Client: What surface does this minibinder cover on its target, a thiosulfate sulfurtransferase from Actinomycetes?

The target: MARSDVLVSADWAESNLSNPEAANIVFVEVDEDTSAYDDGHIPGAIKLDWRTDLQDPVKRDFVDAQQFSKLLSDRGISNDDTVVLYGGNNNWFAAYAYWYFKLYGHEKVKLLDGGRKKWELDGRPLSTDTVTRPATSYSAARRTMPSVHSVTR

The starting binder: DEFERRFRELYRLNREFNRRIDEGEIRSREEYDRIRRRLDELQVEFFEEFGGQGFAERYYRERR

Computed backbone of the complex, before any changes:
Amino acid sequence: MARSDVLVSADWAESNLSNPEAANIVFVEVDEDTSAYDDGHIPGAIKLDWRTDLQDPVKRDFVDAQQFSKLLSDRGISNDDTVVLYGGNNNWFAAYAYWYFKLYGHEKVKLLDGGRKKWELDGRPLSTDTVTRPATSYSAARRTMPSVHSVTR
Amino acid sequence: DEFERRFRELYRLNREFNRRIDEGEIRSREEYDRIRRRLDELQVEFFEEFGGQGFAERYYRERR
């Protein structure tokens, strides 16, 4: 995938706040400290904690396909959703999550250009509502995990 | 090690950009947008190549 196909503009994202159901768009905030989500997030966005949600403490690093499927099912993400990832810390953890979605076969995934900080500096809409979505039946593609540099296993 | 070099450069770029924002050194929206887009692109590239190579453990080691 070309890198220019990864990023979506904040203007585009904001224009989709008024009718996200029609576009099957899910905004997902990925943070190191999810208290940022509680202080204000894109309206309708759900949260992922880059450590507790995206890392398996037993396996040292990232979760397997079954764990990823359960996570997304519990958060209410469907295989057909367009997932728009953003976060703090200049999108570092959102870009990490983007790689996760691609790793497990979720092709309709985007990164918000400028992440959380640009959204805030632009004065764009924020919500403090806790968002919950009905669980789905997400099925991650089974992929050969990249060789992690965990020769220590 | 290429993972280590790329990680350090990306970590440094992130810190420098944050400093410039906090100190008011980025004076136009066009400059902000240009730098952020490039940084976003570099981060996607990094994970495409190195995503399975222990980013989480390495990141926490740097923060200590």

Consultant: Its three helices cover an aromatic patch formed by the target's W50, W92, F93, Y96 and W99, the neighboring N90 loop, and a charged rim. Every structure and binding effect here is a prediction from computer models, not a measurement.

Client: The binder's F47 rests against the target's A95, Y96 and W99. Is F47L predicted to bind worse than the starting design?

Consultant: Yes, worse. Leucine keeps A95 and W99 but loses Y96, suggesting that the larger ring fills this aromatic site better.

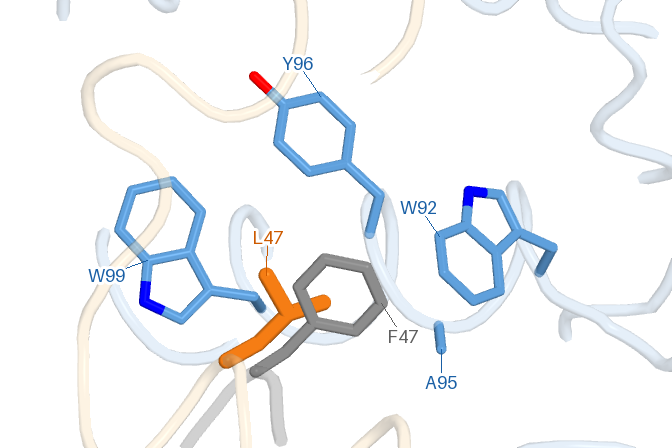
F47L beside the target's W92, A95, Y96 and W99, with the old side chain gray, the new one orange and target residues blue. Throughout, dashed lines are the polar contacts of just the one model drawn; the text follows the consensus of the predictions, so the two can differ.

Client: The binder's L10 and Q43 both touch the target's W92, and Q43 hydrogen-bonds to its N90 backbone. Is L10G+Q43L predicted to bind tighter or looser?

Consultant: Much looser, with no reliable placement on the target. Glycine removes packing and leucine cannot make that hydrogen bond, so either could be responsible.

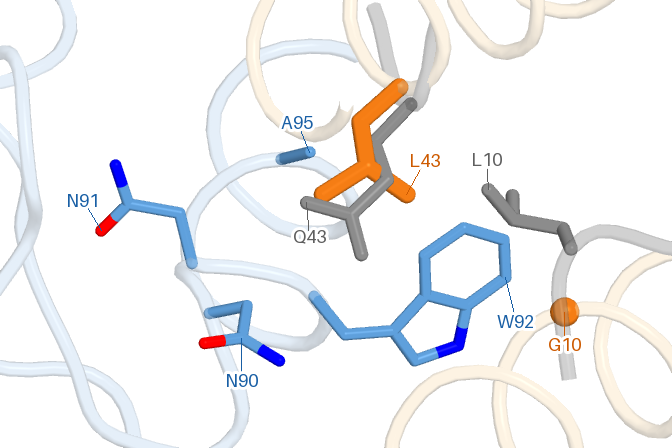
L10G+Q43L with the target's N90, N91, W92 and A95.

Client: The binder's D33 forms a salt bridge with the target's K118. Would D33K+Q43Y, which also replaces that same glutamine, be a gain or a loss?

Consultant: A large predicted loss, again without a trustworthy binding geometry. Lysine may repel K118, or tyrosine may crowd the N90 loop.

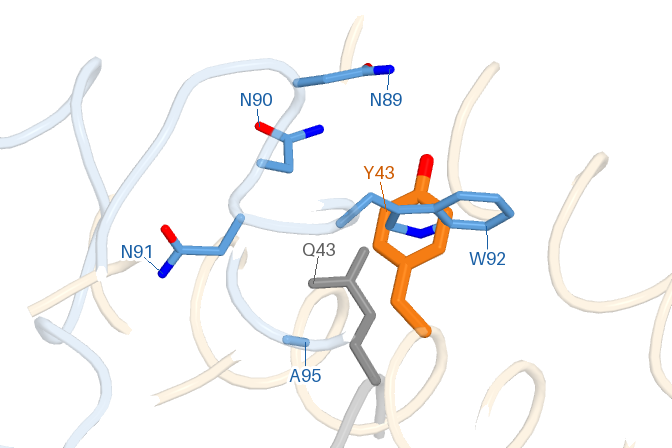
Q43Y, laid onto the earlier design's pose, with the target's N89, N90, N91, W92 and A95.

Client: The binder's N14 hydrogen-bonds to the target's N90 and touches W92. Does N14T retain less predicted affinity?

Consultant: Yes, far less, and its position on the target is uncertain. Short, branched threonine probably cannot reproduce the amide's hydrogen bonding.

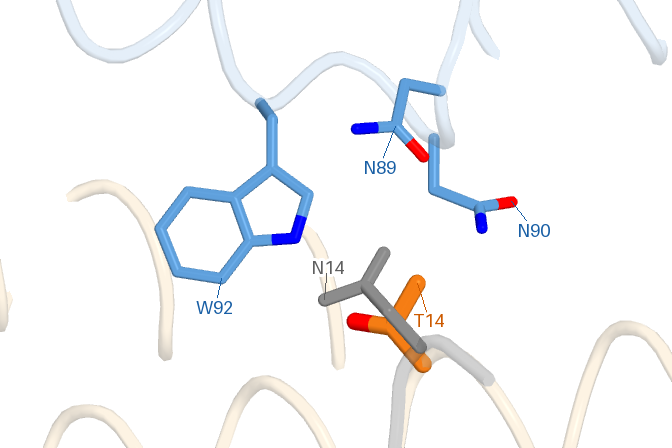
N14T with the target's N89, N90 and W92.

Client: The binder's Y60 lies against the target's W50 and R51. Is Y60E expected to enhance or reduce affinity?

Consultant: To enhance it. Glutamate gives up the W50 contact but forms a salt bridge with R51, and that charge pairing probably outweighs the lost packing. Y60E becomes the working design.

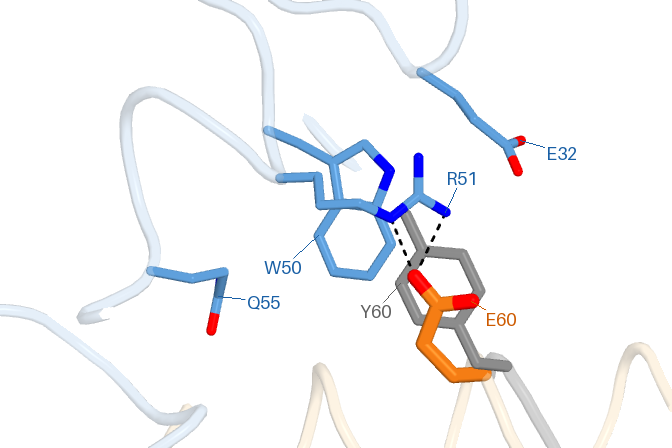
Y60E with the target's E32, W50, R51 and Q55.

Client: The backbone of the binder's F50 now hydrogen-bonds to the target's H149. Is F50I expected to increase affinity?

Consultant: No, a large decrease is expected. Isoleucine makes no lasting target contact, and the binder's Y59 loses the target's W92. The ring may help position the next helix, since a backbone bond alone hardly explains this.

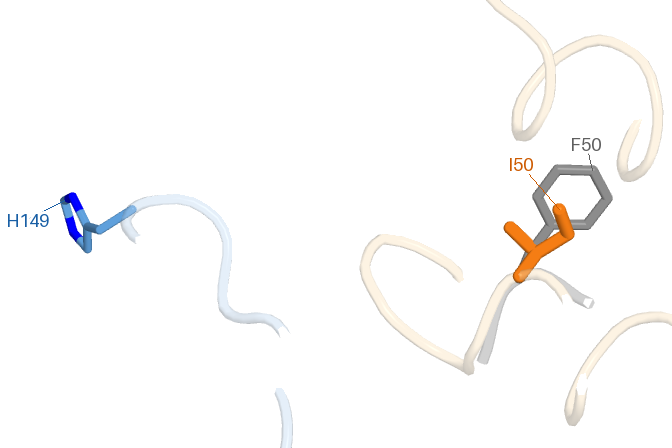
F50I with the target's H149.

Client: The binder's L10 contacts the target's W92, while its E49 only grazes V148 and H149. Is L10A+E49D predicted to bind worse than the working design?

Consultant: Yes, far worse. Alanine scarcely reaches W92, and aspartate has no consistent partner. Thinner packing at W92 is plausible, but aspartate also suits helices less well, and the two effects are not separated.

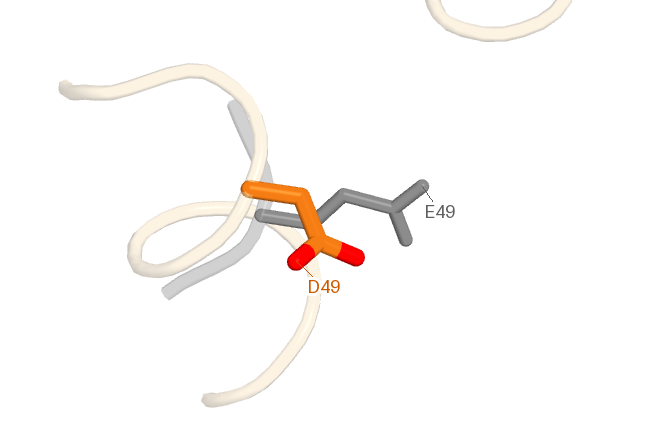
E49D, with no target residue close enough to be drawn.

Client: The binder's Q43 still bonds to the target's N90 backbone and touches W92. Is Q43H predicted to be tighter or looser?

Consultant: Tighter. Histidine lies against both N90 and W92 and hydrogen-bonds with each. A compact polar ring seems to combine packing and bonding well here. Q43H joins Y60E in the working design.

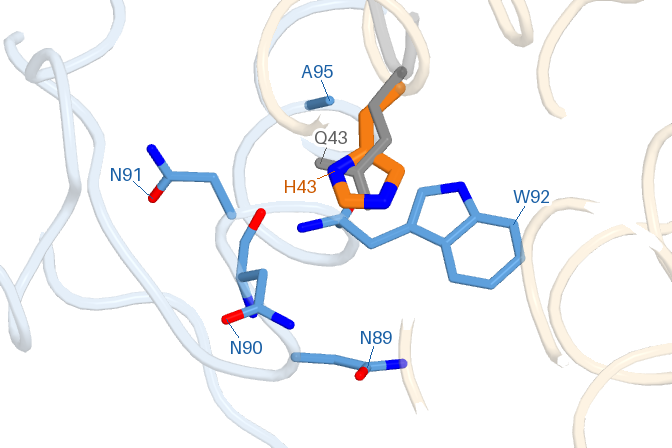
Q43H with the target's N89, N90, N91, W92 and A95.

Client: The binder's R36 touches the target's N90 and G114, bonding to the G114 backbone. Would R36S be a gain or a loss?

Consultant: Neither, by prediction. Serine only brushes G114, but the binder's D33 regains its salt bridge to the target's K118. Such shifts may compensate, or the arginine may contribute little. The working design keeps R36.

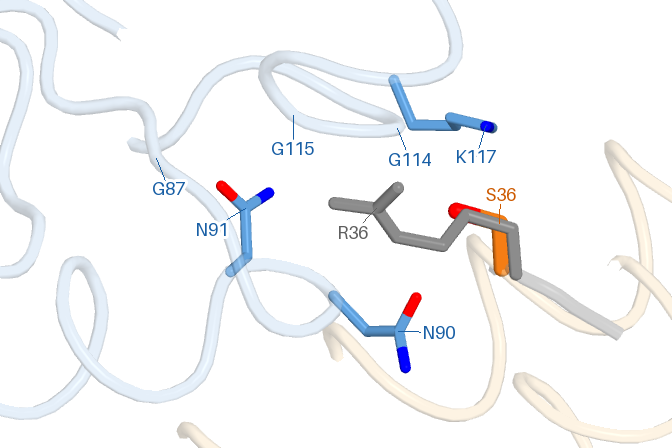
R36S with the target's G87, N90, N91, G114, G115 and K117.

Client: The binder's N18 hydrogen-bonds to the target's N90, and its Y32 covers K117, K118 and L121. Does N18T+Y32V retain less predicted affinity?

Consultant: Yes, much less. Threonine keeps the N90 bond, whereas valine makes only a glancing contact with L121. That points toward lost tyrosine packing, though neither mutation appears alone.

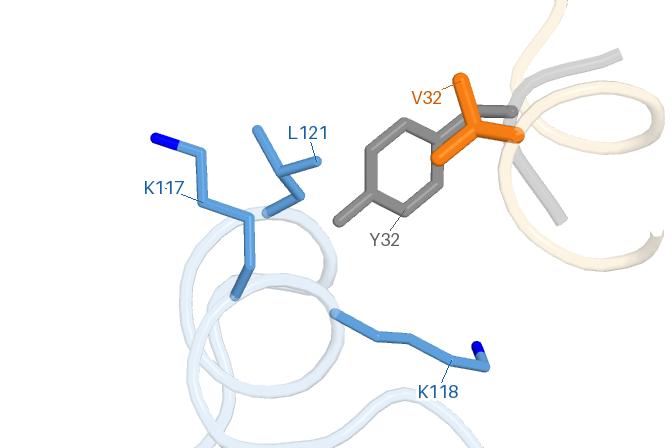
Y32V with the target's K117, K118 and L121.

Client: The binder's E57 makes only light contact with the target's Q55 and R60. Is E57T expected to enhance or reduce affinity?

Consultant: Neither. Threonine hydrogen-bonds to the R60 backbone, but a bond at this edge may do little more than replace one to water. The mutation is not kept.

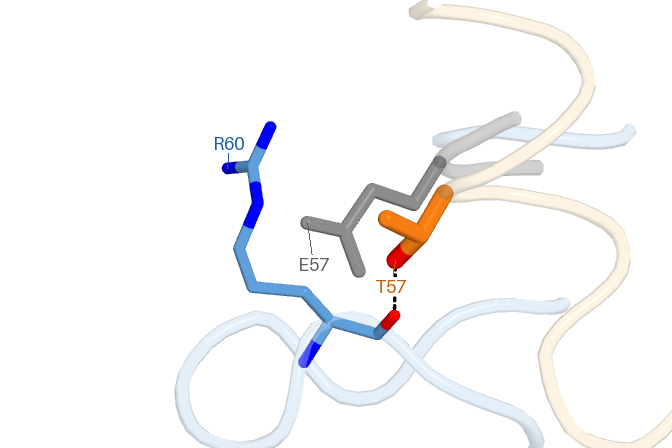
E57T with the target's R60.

Client: The binder's Y11 meets the target's W92, and its V44 meets V6. Is Y11W+V44A expected to increase affinity?

Consultant: No, a large decrease is expected. Tryptophan still contacts W92, while alanine nearly loses V6. A hydrophobic gap could be the cause, but so could the bulkier ring.

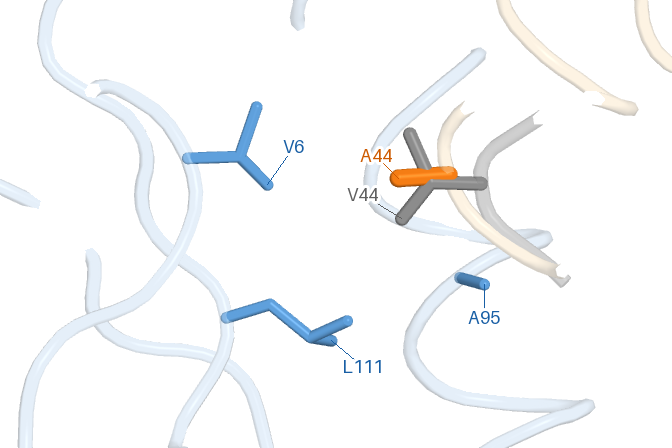
V44A with the target's V6, A95 and L111.

Client: The binder's N14 bonds to the target's N90, and its F47 now touches W92, A95, Y96 and W99. Is N14D+F47L predicted to bind worse?

Consultant: Yes, far worse, and the models give no dependable arrangement. F47L already carries a predicted cost alone. Aspartate may add to it by replacing a hydrogen-bond donor with a charge.

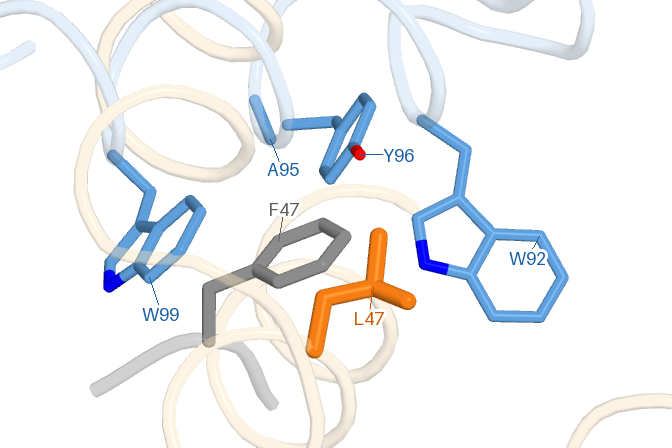
F47L, laid onto the earlier design's pose, with the target's W92, A95, Y96 and W99.

Client: The binder's R63 forms a salt bridge with the target's E32 but sits near its positive R51. Is R63L predicted to be tighter or looser?

Consultant: Neither; it roughly matches the working design, which stays unchanged. Leucine hardly reaches either residue, so losing the attraction and the repulsion may cancel out.

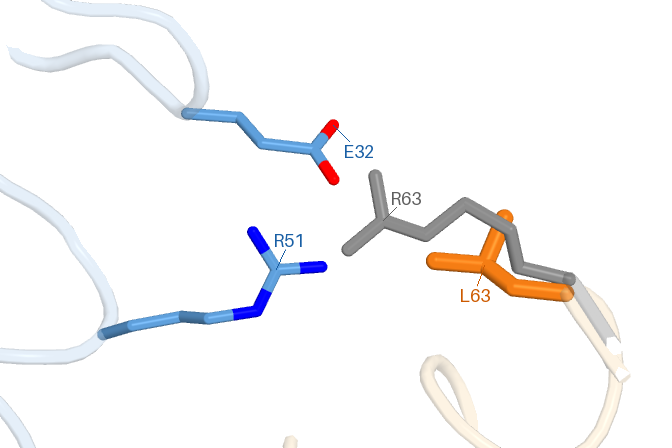
R63L with the target's E32 and R51.

Client: The binder's H43 touches and hydrogen-bonds with the target's N90 and W92. Would H43M be a gain or a loss?

Consultant: A predicted loss. Methionine keeps the packing without the hydrogen bonds, suggesting that this position needs polarity as well as fit.

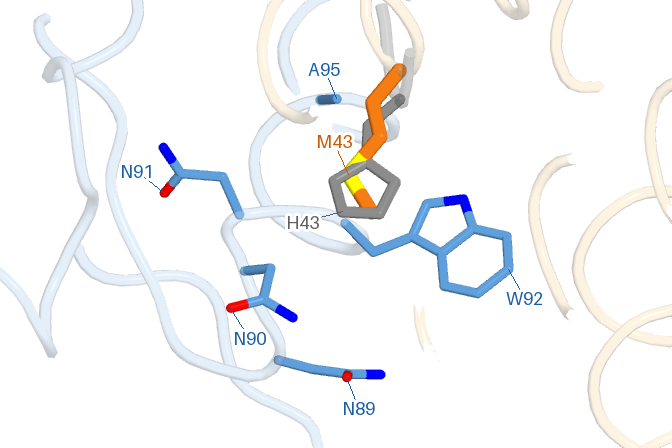
H43M with the target's N89, N90, N91, W92 and A95.

Client: The binder's D40 touches the target's L7 and bonds to N91 and the G114 backbone, near the negative D113. Its Q53 rests on the target's F62. Does D40T+Q53E retain less predicted affinity?

Consultant: No, it holds more, and both mutations are carried forward. T40 keeps the N91 bond and bonds to the N90 backbone, which the binder's H43 releases. E53 still touches F62 but brings a like charge near the target's D61. Relief of the D113 repulsion is a plausible reason, though neither mutation is isolated.

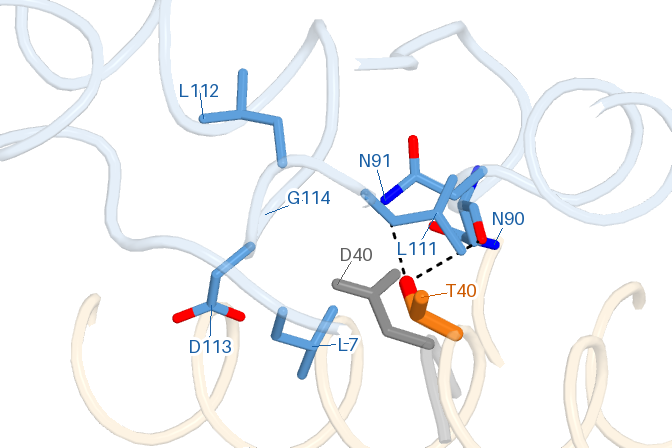
D40T with the target's L7, N90, N91, L111, D113 and G114.

Client: Which candidate is best overall?

Consultant: The one carrying D40T+Q43H+Q53E+Y60E. It is predicted to bind far better than the start, with a confidently modelled interface.

Its sequence: DEFERRFRELYRLNREFNRRIDEGEIRSREEYDRIRRRLTELHVEFFEEFGGEGFAERYERERR

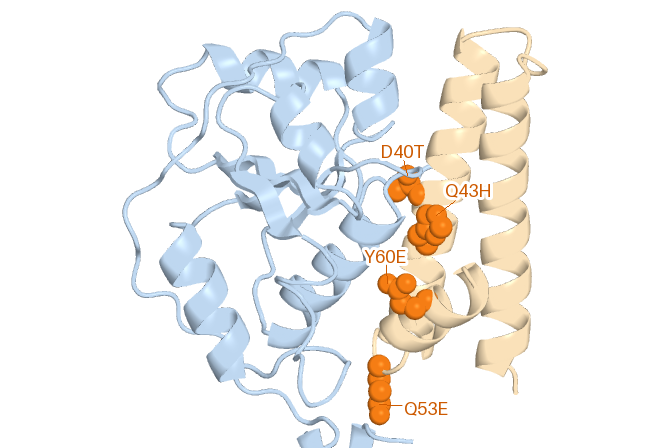
The final complex, with the target pale blue, the binder pale orange and side chains that differ from the start as orange spheres.

Client: So what does this target want from a binder?

Consultant: The predictions favor large hydrophobic side chains over its aromatic patch. The binder's F7, L10, Y11, F47, F55 and Y59 all surround the target's W92, although only F47 among them is changed alone. The target's N90 loop appears to want well-fitted hydrogen bonders, namely asparagine at binder position 14 and histidine at 43. Neutral threonine at 40 is favored too, at least alongside E53. Facing the target's R51, glutamate is preferred at binder position 60.

Binder positions 36, 57 and 63 tolerate the substitutions tried. The predictions argue against replacing F47 or F50 with the aliphatic residues tried, threonine at 14, and methionine in place of H43. Shrinking L10, Y32 or V44 also looks risky, though that evidence comes only from paired mutations.